Target: small ribosomal subunit protein eS6 from Methanococcus maripaludis.

Target sequence: MAFKVVVSDTKTGKSYQFETESTALIGKKIGDEISGSVVELEGYKLKITGGSDKCGFAMRHDIHGAMKMRVLLKEGPGYNVKEKGLRRRKSLRGNTISKDVTLINTKVVEYGSAPLGGEPESTE

Starting antibody Fv, with heavy (HC) and light (LC) chains each numbered sequentially: VH: QVQLQESGPGLVKPSETLSLTCTVSGFSVSSEAWHWVRQAPGKGLEWLGVIDDEGITEYNTPFTSRLTISVDTSKNQFSLKLSSVTAADTAVYYCARYDDHTLLHWGQGTLVTVSS VL: EIVLTQSPDFQSVTPKEKVTITCRASQSVQLSLHWYQQKPDQSPKLLIKHANTLLSGIPSRFSGSGSGTDFTLTINSLEAEDAATYYCQQNFGGDYTFGQGTKLEIK

Here is the predicted structure of the unmutated complex.
Amino acid sequence: MAFKVVVSDTKTGKSYQFETESTALIGKKIGDEISGSVVELEGYKLKITGGSDKCGFAMRHDIHGAMKMRVLLKEGPGYNVKEKGLRRRKSLRGNTISKDVTLINTKVVEYGSAPLGGEPESTE
Amino acid sequence: QVQLQESGPGLVKPSETLSLTCTVSGFSVSSEAWHWVRQAPGKGLEWLGVIDDEGITEYNTPFTSRLTISVDTSKNQFSLKLSSVTAADTAVYYCARYDDHTLLHWGQGTLVTVSS
Amino acid sequence: EIVLTQSPDFQSVTPKEKVTITCRASQSVQLSLHWYQQKPDQSPKLLIKHANTLLSGIPSRFSGSGSGTDFTLTINSLEAEDAATYYCQQNFGGDYTFGQGTKLEIK
Repeated sequence: MAFKVVVSDTKTGKSYQFETESTALIGKKIGDEISGSVVELEGYKLKITGGSDKCGFAMRHDIHGAMKMRVLLKEGPGYNVKEKGLRRRKSLRGNTISKDVTLINTKVVEYGSAPLGGEPESTE
Repeated sequence: QVQLQESGPGLVKPSETLSLTCTVSGFSVSSEAWHWVRQAPGKGLEWLGVIDDEGITEYNTPFTSRLTISVDTSKNQFSLKLSSVTAADTAVYYCARYDDHTLLHWGQGTLVTVSS
Repeated sequence: EIVLTQSPDFQSVTPKEKVTITCRASQSVQLSLHWYQQKPDQSPKLLIKHANTLLSGIPSRFSGSGSGTDFTLTINSLEAEDAATYYCQQNFGGDYTFGQGTKLEIK
């Protein structure tokens, strides 16, 4: 299985895309720091800021777990009205990476020696 | 080869429900994520919503009270219903297949006119 | 909601010229920005995904660049068949929006 890992450089505002098959990402949560070595960025530390699953649903930091949650959307036996904004809630994926998460967003929190994606900017 | 084809009435009266079906070939409708997008004449593209492989839906905010997307696995189809339509809902409606975080496969589109 | 603003809205262009279309997002979408081409009476066609990845079968004269909030689609030697409307689209955070479109016409 492969993850697409987007690394955002907060100093430059630029983002870079990597792929990894590392299973070390499974079980990590939004907010966790990971070694950049999973995407061959030696010496870097990255913080997970979000992600998206194979169907395009976004992860939320404040929902625990690895599964999509439906809040009132599937209804119980008494729910049979579809109009007037009657509590259609968003479907949200939890904050924990599983094999169903295919895009992982990160930001750099500690820089290694090699530049991201090419020439590093020498100015602030 | 994936193919998507929209079908349904081309003319709908104001205040009624617009109902469209997308027939899918090349993939099982229950194994993918499917989108509806529309385009008013001479205007840009507007995302309406998605249904995923588990039947979970999300709708664009302006449509949350009027839009229902559903799947019929026995016919390998997914459908759109938009209630209480007005002339502003006149558009070409496209169904699309989600792949690699993008909308890769699109139907040909079908024009729906909302008119008295 | 993330708003995408394209520039220009319309451009009359000459074949063989380099054409640049920009898309600016109201907040960072990182690399979750995609480009579509739509010819008259046709469905949109995906050209570039993830800001800069050209789809197989799309001519190499098309390229994309940018990340975060500022993105560019470039046609490096315009051909007549490139007359179309171009849309950027983002799906960062699971929310889908399109830019308003840029129409290119051949002089």

All structures and binding outcomes here are computed predictions, and experiments might show something different.

## Mutant 1

Q: Do HC D53L and Y98H strengthen the binder's hold on the target?

A: No, predicted binding gets weaker. In CDR-H2, HC Asp53 forms a salt bridge with target Lys54 that leucine cannot make. In CDR-H3, HC His98 still touches target Cys55, but hydrogen-bonds to the backbone of Lys54 instead of Gly56. Either replacement could be responsible, and the starting sequence remains the working design.

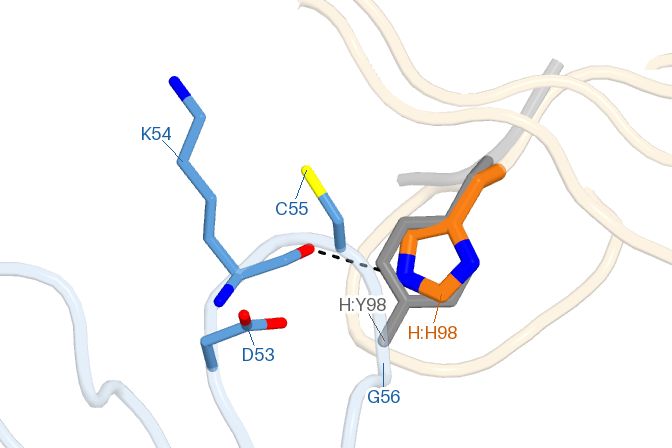
HC Y98H near target Lys54, Cys55 and Gly56, with the old side chain gray, the new one orange and target residues blue. In every panel, a dashed line is a polar contact in that particular model; some don't hold up in repeat predictions, and the text doesn't count them.

## Mutant 2

Q: Do HC Y59D and LC G94W make the binder less effective?

A: No, it is predicted to be about equally effective. LC Trp94 in CDR-L3 reaches target Lys90 and Leu92, whereas glycine only grazes Gly56 and Ala58. HC Asp59 adds a backbone hydrogen bond to target Lys90. Losses elsewhere, including the bond from HC Tyr98 to target Gly56, may offset these gains. Neither replacement is kept.

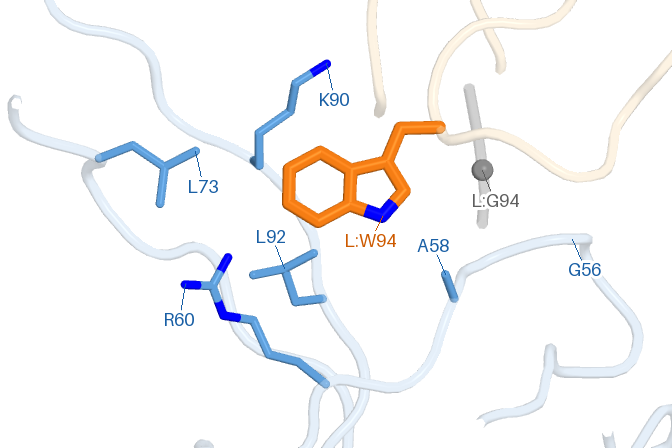
LC G94W with target Gly56, Ala58, Lys90 and Leu92.

## Mutant 3

Q: Would HC A33V, D53E and H101F hurt how this binder sticks?

A: Yes, they are predicted to hurt badly. In the working design, HC Ala33 rests on target Cys55, HC Asp53 pairs with target Lys54, and HC His101 touches target Ser52 and Leu103 while hydrogen-bonding to Thr102. All three side chains grow, so crowding is possible, but the mutant cannot be placed reliably enough to tell.

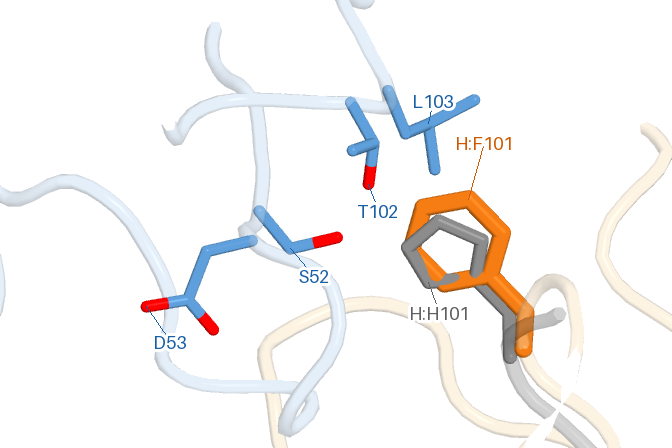
HC H101F with target Ser52, Thr102 and Leu103.

## Mutant 4

Q: If the working design acquires HC E58D, which way does binding move?

A: Upward, the prediction says. HC Glu58 in CDR-H2 lies against target Phe57 and Lys90 and hydrogen-bonds to the Ser91 backbone. Aspartate trades these for a salt bridge with Lys90. The charge is the same, so the shorter side chain probably positions it better. Although HC Tyr98 loses its bond to target Gly56, E58D joins the working design.

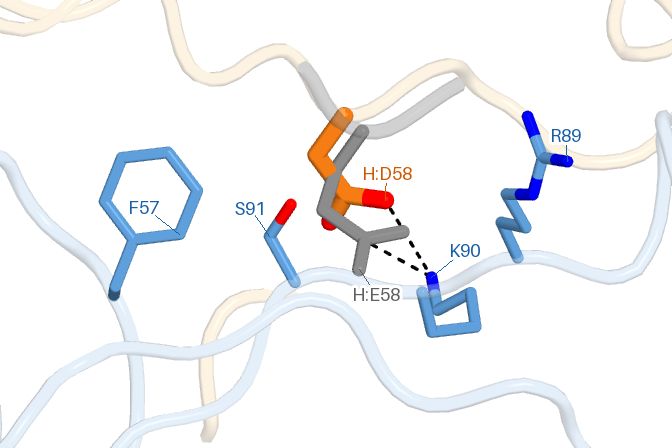
HC E58D with target Phe57, Lys90 and Ser91.

## Mutant 5

Q: Would I regret ordering LC L31N, F92Y and Y96W together?

A: Probably; predicted binding gets far worse. LC Leu31 in CDR-L1 covers target Val6, Ser15, Tyr16 and Gln17, a strand surface that polar asparagine may suit poorly. LC Phe92 and Tyr96 in CDR-L3 make only glancing contact before being enlarged. With no dependable structure for the mutant complex, the cause stays open.

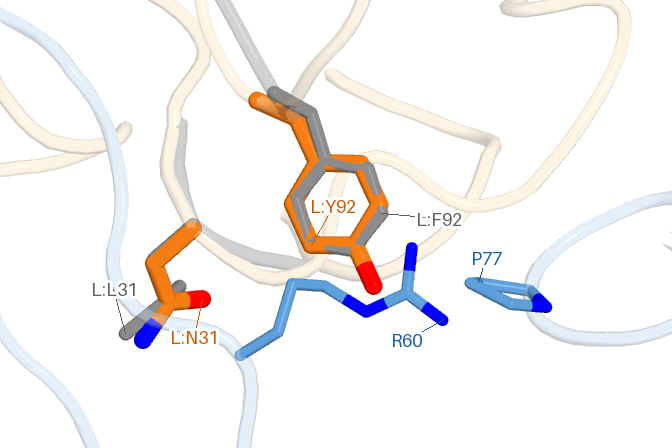
LC L31N and F92Y with target Arg60 and Pro77, the earlier binder overlaid on the new pose.

## Mutant 6

Q: Is the variant with HC D58E, LC Q30G and LC L31N a poorer binder than the working design?

A: Yes, it is predicted to be far poorer. D58E undoes the earlier gain. The others remove LC Gln30, which touches target Val6 and hydrogen-bonds to Asn105, and the neighboring LC Leu31. Both chains plausibly lose their footing, though the new arrangement is too uncertain to interpret.

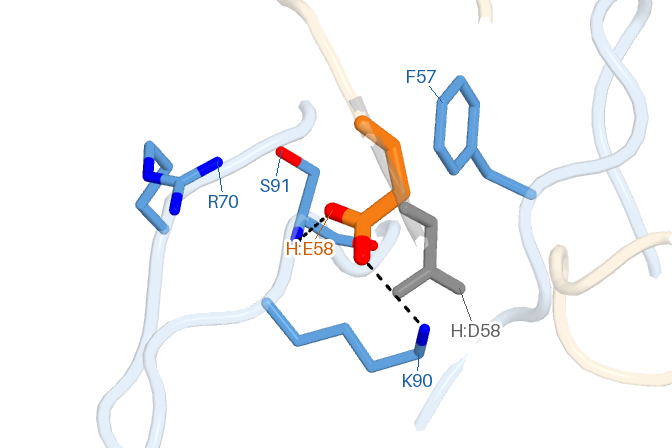
HC D58E with target Phe57, Arg70, Lys90 and Ser91.

## Mutant 7

Q: Do HC I56M and L103I tighten the binder's grip?

A: No, predicted binding stays roughly where it was. HC Ile56 in CDR-H2 touches target Phe57 and Lys68, while methionine touches Lys68 and Met69. HC residue 103 makes no lasting contact in either form. New hydrogen bonds to target Arg70 and Ser91 may be balanced by HC His101 losing its contacts. The pair is set aside.

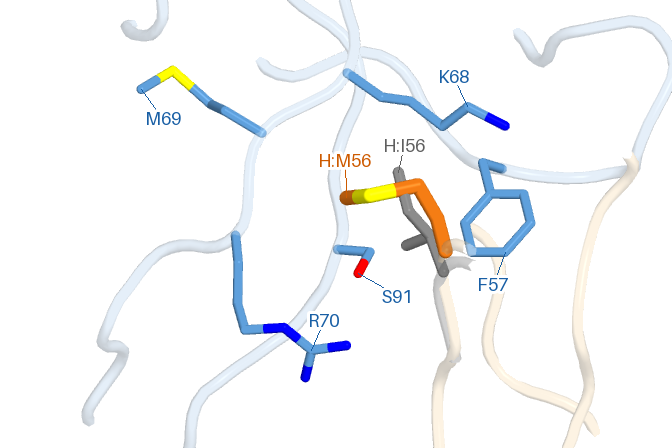
HC I56M with target Phe57, Lys68 and Met69.

## Mutant 8

Q: Do HC A33D and LC Q30S render the binder less effective?

A: Yes, much less effective, by prediction. Aspartate puts a charge where HC Ala33 in CDR-H1 meets target Cys55, and burying a charge is usually costly. LC Ser30 may also be too short to reach target Val6 and Asn105 as glutamine does. Both ideas are tentative, since the mutant has no trustworthy placement on the target.

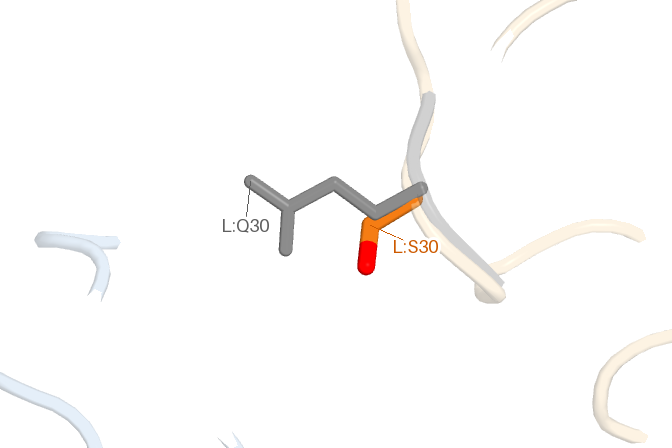
LC Q30S, with the earlier binder overlaid on the new pose.

## Mutant 9

Q: Would LC S32V and F92L hurt binding?

A: Yes, they are predicted to hurt a great deal. LC residue 32 only brushes target Leu103 either way, and LC Leu92 skims target Ser52, Ala58 and Asn105, where phenylalanine skims only Asn105. HC His101 gives up its hydrogen bond to target Thr102 and its contact with Ser52 and Leu103, leaning on Lys4 and Thr102 instead. These shifts do not readily explain so large a drop.

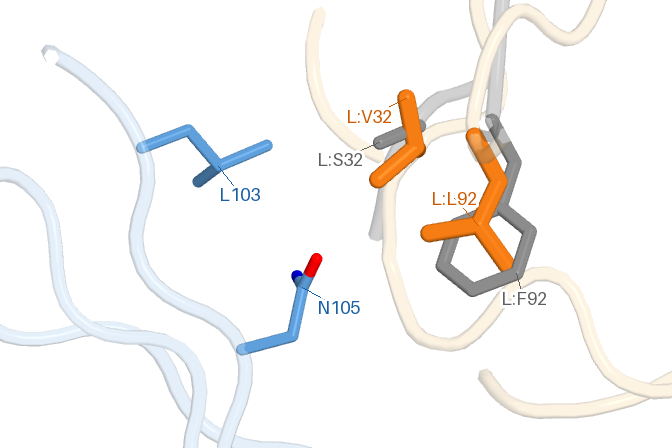
LC F92L and S32V with target Leu103 and Asn105.

## Mutant 10

Q: Suppose the working design acquires HC I56M, Y98F and H101L: where does binding go?

A: Upward, most likely. In the predicted complex, HC Met56 leaves target Phe57 and stretches across Lys68, Met69, Arg70 and Ser91. HC Phe98 stays on target Cys55 and Gly56 without tyrosine's hydroxyl. HC Leu101 keeps a nonpolar contact with target Leu103 but drops the bond to Thr102. Better hydrophobic fit may explain the gain, though no single replacement can take credit. All three are carried forward.

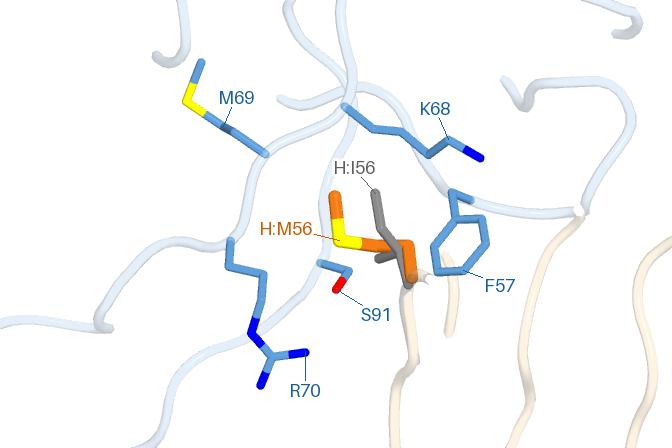
HC I56M with target Lys68, Met69, Arg70 and Ser91.

## Mutant 11

Q: Is HC S31K plus E54D something I'd regret ordering, binding-wise?

A: Not really; predicted binding is essentially unchanged. HC residue 31 in CDR-H1 finds no stable partner as serine or lysine, and HC residue 54 just grazes target Lys68 as either acid. Such peripheral changes seem to matter little, despite added contacts elsewhere, and neither is adopted.

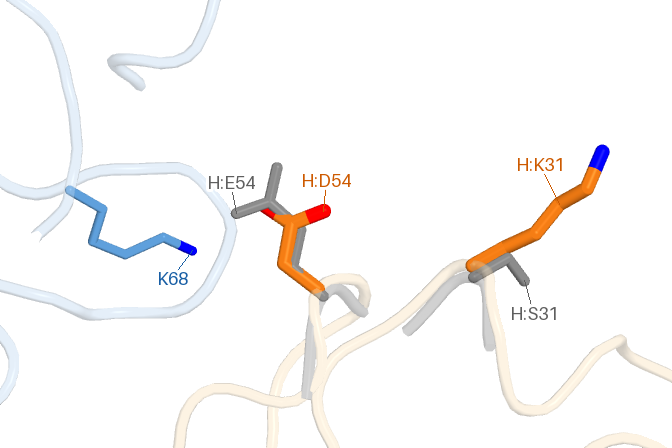
HC E54D and S31K with target Lys68.

## Mutant 12

Q: Is the variant with HC M56L, HC F98Y and LC L31N a poorer binder?

A: Yes, a far poorer one, as modelled. HC Leu56 lacks methionine's contact with target Met69 and Arg70, and LC Asn31 retains only target Gln17 from leucine's patch. HC Tyr98 still sits on target Cys55 and Gly56 and adds Lys54. Salt bridges from HC Asp58 to target Lys90 and HC Asp100 to target Lys4 also vanish. Lost packing and charge pairing probably both contribute.

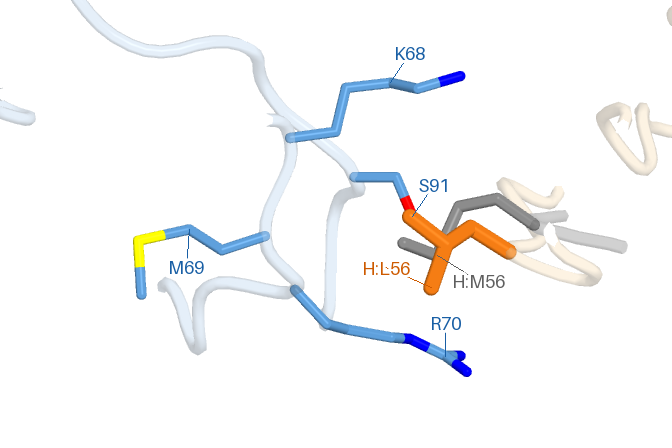
HC M56L with target Lys68, Met69, Arg70 and Ser91.

## Mutant 13

Q: Does HC L101N strengthen the hold on the target?

A: No, computed binding stays about level. HC Leu101 lies against target Leu103, whereas asparagine hydrogen-bonds to the adjacent Thr102. This spot offers both a nonpolar and a polar partner, and the trade appears roughly even. The working design keeps leucine.

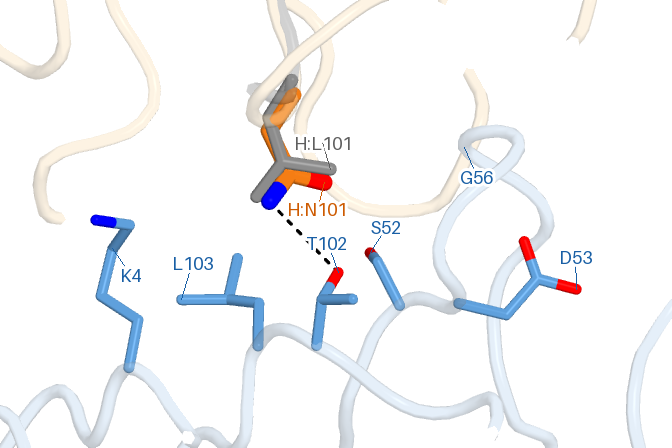
HC L101N with target Thr102 and Leu103.

## Mutant 14

Q: Do HC Y59D, LC S32W and LC G94A leave the binder less effective?

A: Yes, it is expected to be far less effective. HC Tyr59 has no consistent contact, LC Ser32 scarcely meets target Leu103, and LC Gly94 skirts target Gly56, Ala58 and Lys90. Since Y59D is tolerated in mutant 2, the added LC bulk is the likelier culprit, but no reliable pose is available to confirm it.

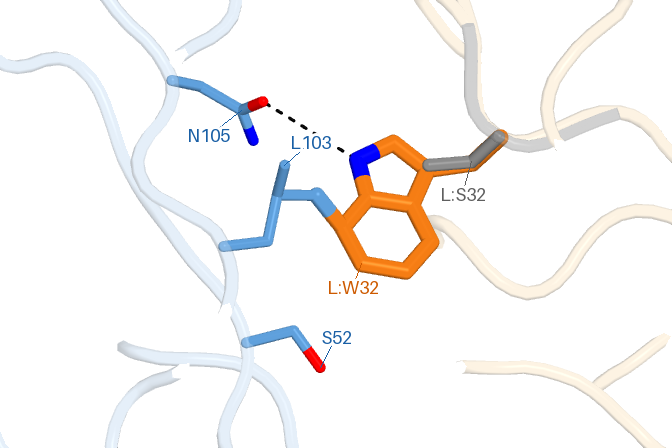
LC S32W with target Ser52, Leu103 and Asn105.

## Mutant 15

Q: Would HC M56T, HC D100G and LC Y96F hurt how the binder sticks?

A: Yes, the predicted harm is large. The short HC Thr56 hardly reaches target Lys68 and Arg70, and HC Gly100 exchanges the salt bridge to target Lys4 for a backbone hydrogen bond to Thr102. LC Phe96 settles on target Gly56 and Phe57, making fuller contact than tyrosine. The whole binder shifts, however, so blame is hard to assign.

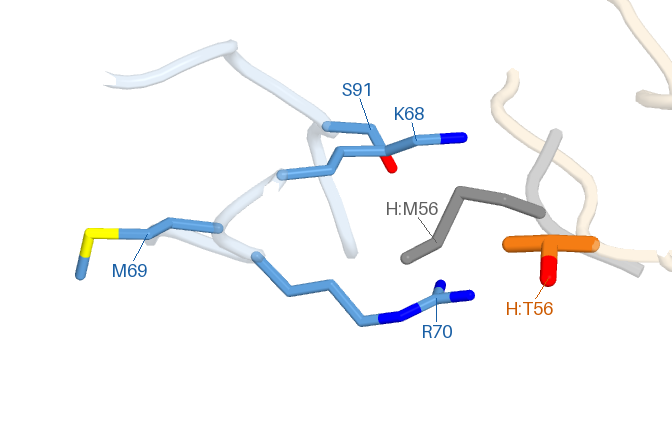
HC M56T with target Lys68, Met69, Arg70 and Ser91.

## Mutant 16

Q: If the working design takes on HC D52G, HC E54D and LC F92H, which way does binding move?

A: Slightly downward, by prediction. HC Asp52 touches target Cys55 and Phe57 and pairs with Lys68, and glycine loses nearly all of that. HC Asp54 picks up the salt bridge, perhaps softening the loss, while HC Asp58 loses its own with target Lys90. LC residue 92 remains marginal beside target Asn105.

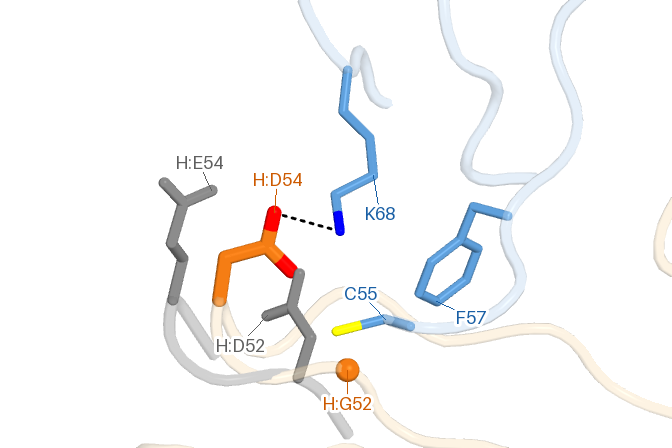
HC D52G and E54D with target Cys55, Phe57 and Lys68.

## Mutant 17

Q: Would I regret ordering HC A33V alone?

A: Probably; modelled binding gets worse. Valine touches target Cys55 just as alanine does, but its branched side chain may fit less comfortably. HC Asp53 and Glu54 gain salt bridges to target Lys68, while the LC loses contacts with target Val6 and Lys14. The contacts give no clear cause, though a preference for a small residue also fits mutants 3 and 8.

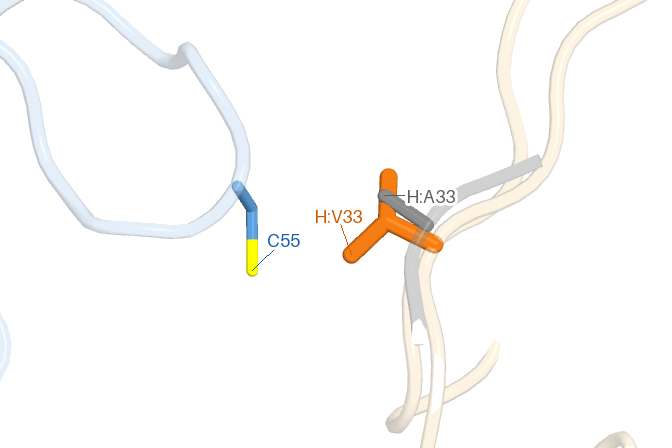
HC A33V with target Cys55.

## Mutant 18

Q: Is the LC Q30G variant a poorer binder than the working design?

A: Yes, it is predicted to be poorer. LC Gln30 lies against target Val6 and Asn105 and hydrogen-bonds to Ser8 and Asn105. Glycine leaves only a faint touch on target Ser15. Losing the side chain plausibly explains the decline, although this mutant cannot separate packing from hydrogen bonding.

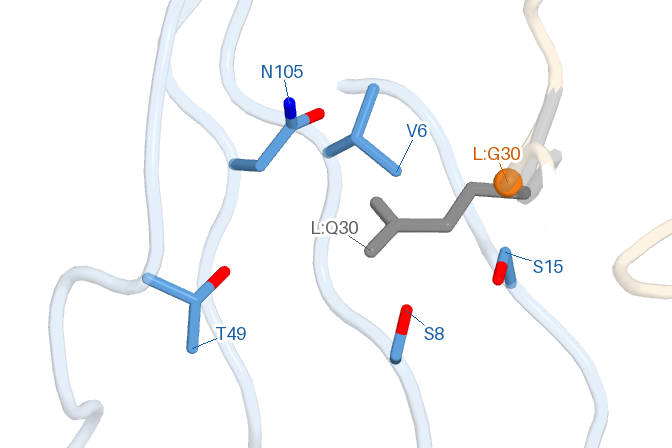
LC Q30G with target Val6, Ser8, Ser15 and Asn105.

## Mutant 19

Q: Do LC Q30L and N52S strengthen the binder's hold?

A: Yes, they are predicted to strengthen it. LC Leu30 keeps glutamine's contact with target Val6 and Asn105 without its hydrogen bonds. Taken with the glycine result, this suggests that covering the surface matters more than bonding to it. LC residue 52 in CDR-L2 has no lasting contact either way, but an indirect contribution cannot be excluded. Both replacements are kept.

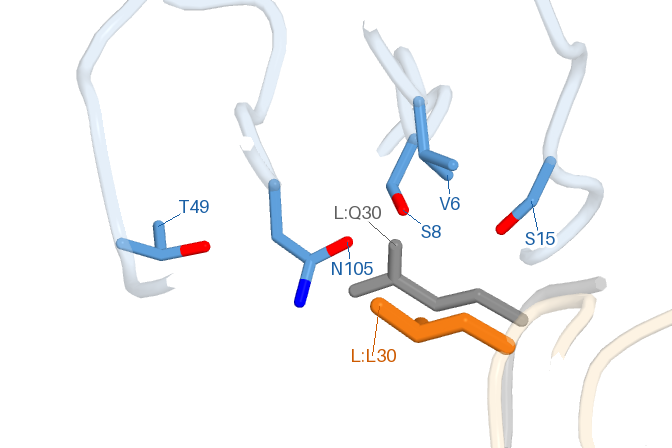
LC Q30L with target Val6, Ser8 and Asn105.

## The resulting design

The best design overall carries HC I56M, E58D, Y98F and H101L with LC Q30L and N52S. It is predicted to bind far better than the starting antibody, and its interface is modelled with confidence.

Final sequence: VH: QVQLQESGPGLVKPSETLSLTCTVSGFSVSSEAWHWVRQAPGKGLEWLGVIDDEGMTDYNTPFTSRLTISVDTSKNQFSLKLSSVTAADTAVYYCARFDDLTLLHWGQGTLVTVSS VL: EIVLTQSPDFQSVTPKEKVTITCRASQSVLLSLHWYQQKPDQSPKLLIKHASTLLSGIPSRFSGSGSGTDFTLTINSLEAEDAATYYCQQNFGGDYTFGQGTKLEIK

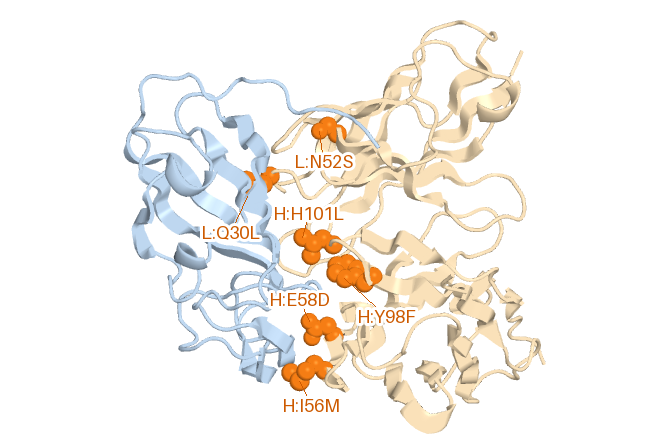
The whole final complex, with the target pale blue, the binder pale orange and side chains that differ from the start as orange spheres.

## What this target wants

The predictions favor acidic side chains facing the target's lysines: HC Asp52 and Glu54 at Lys68, HC Asp53 at Lys54, HC Asp58 at Lys90 and HC Asp100 at Lys4. Length matters as well as charge, since aspartate outperforms glutamate at HC 58.

They also favor well-fitted nonpolar groups. Small HC Ala33 and aromatic HC Phe98 meet target Cys55, while long, flexible HC Met56 reaches target Met69 and Arg70. LC Leu30 and Leu31 cover the target strands around Val6, Tyr16 and Asn105. The gains involving HC Met56, HC Phe98 and LC Leu30 all come in combinations, so their individual worth is uncertain. HC 101 accepts either leucine against target Leu103 or asparagine bonded to Thr102.

The clearest things to avoid are valine at HC 33 and glycine at LC 30, each of which lowers predicted binding alone. Combined replacements also caution against asparagine at LC 31, larger residues at LC 32, leucine or threonine at HC 56, and removing the acids at HC 52, 53 or 100.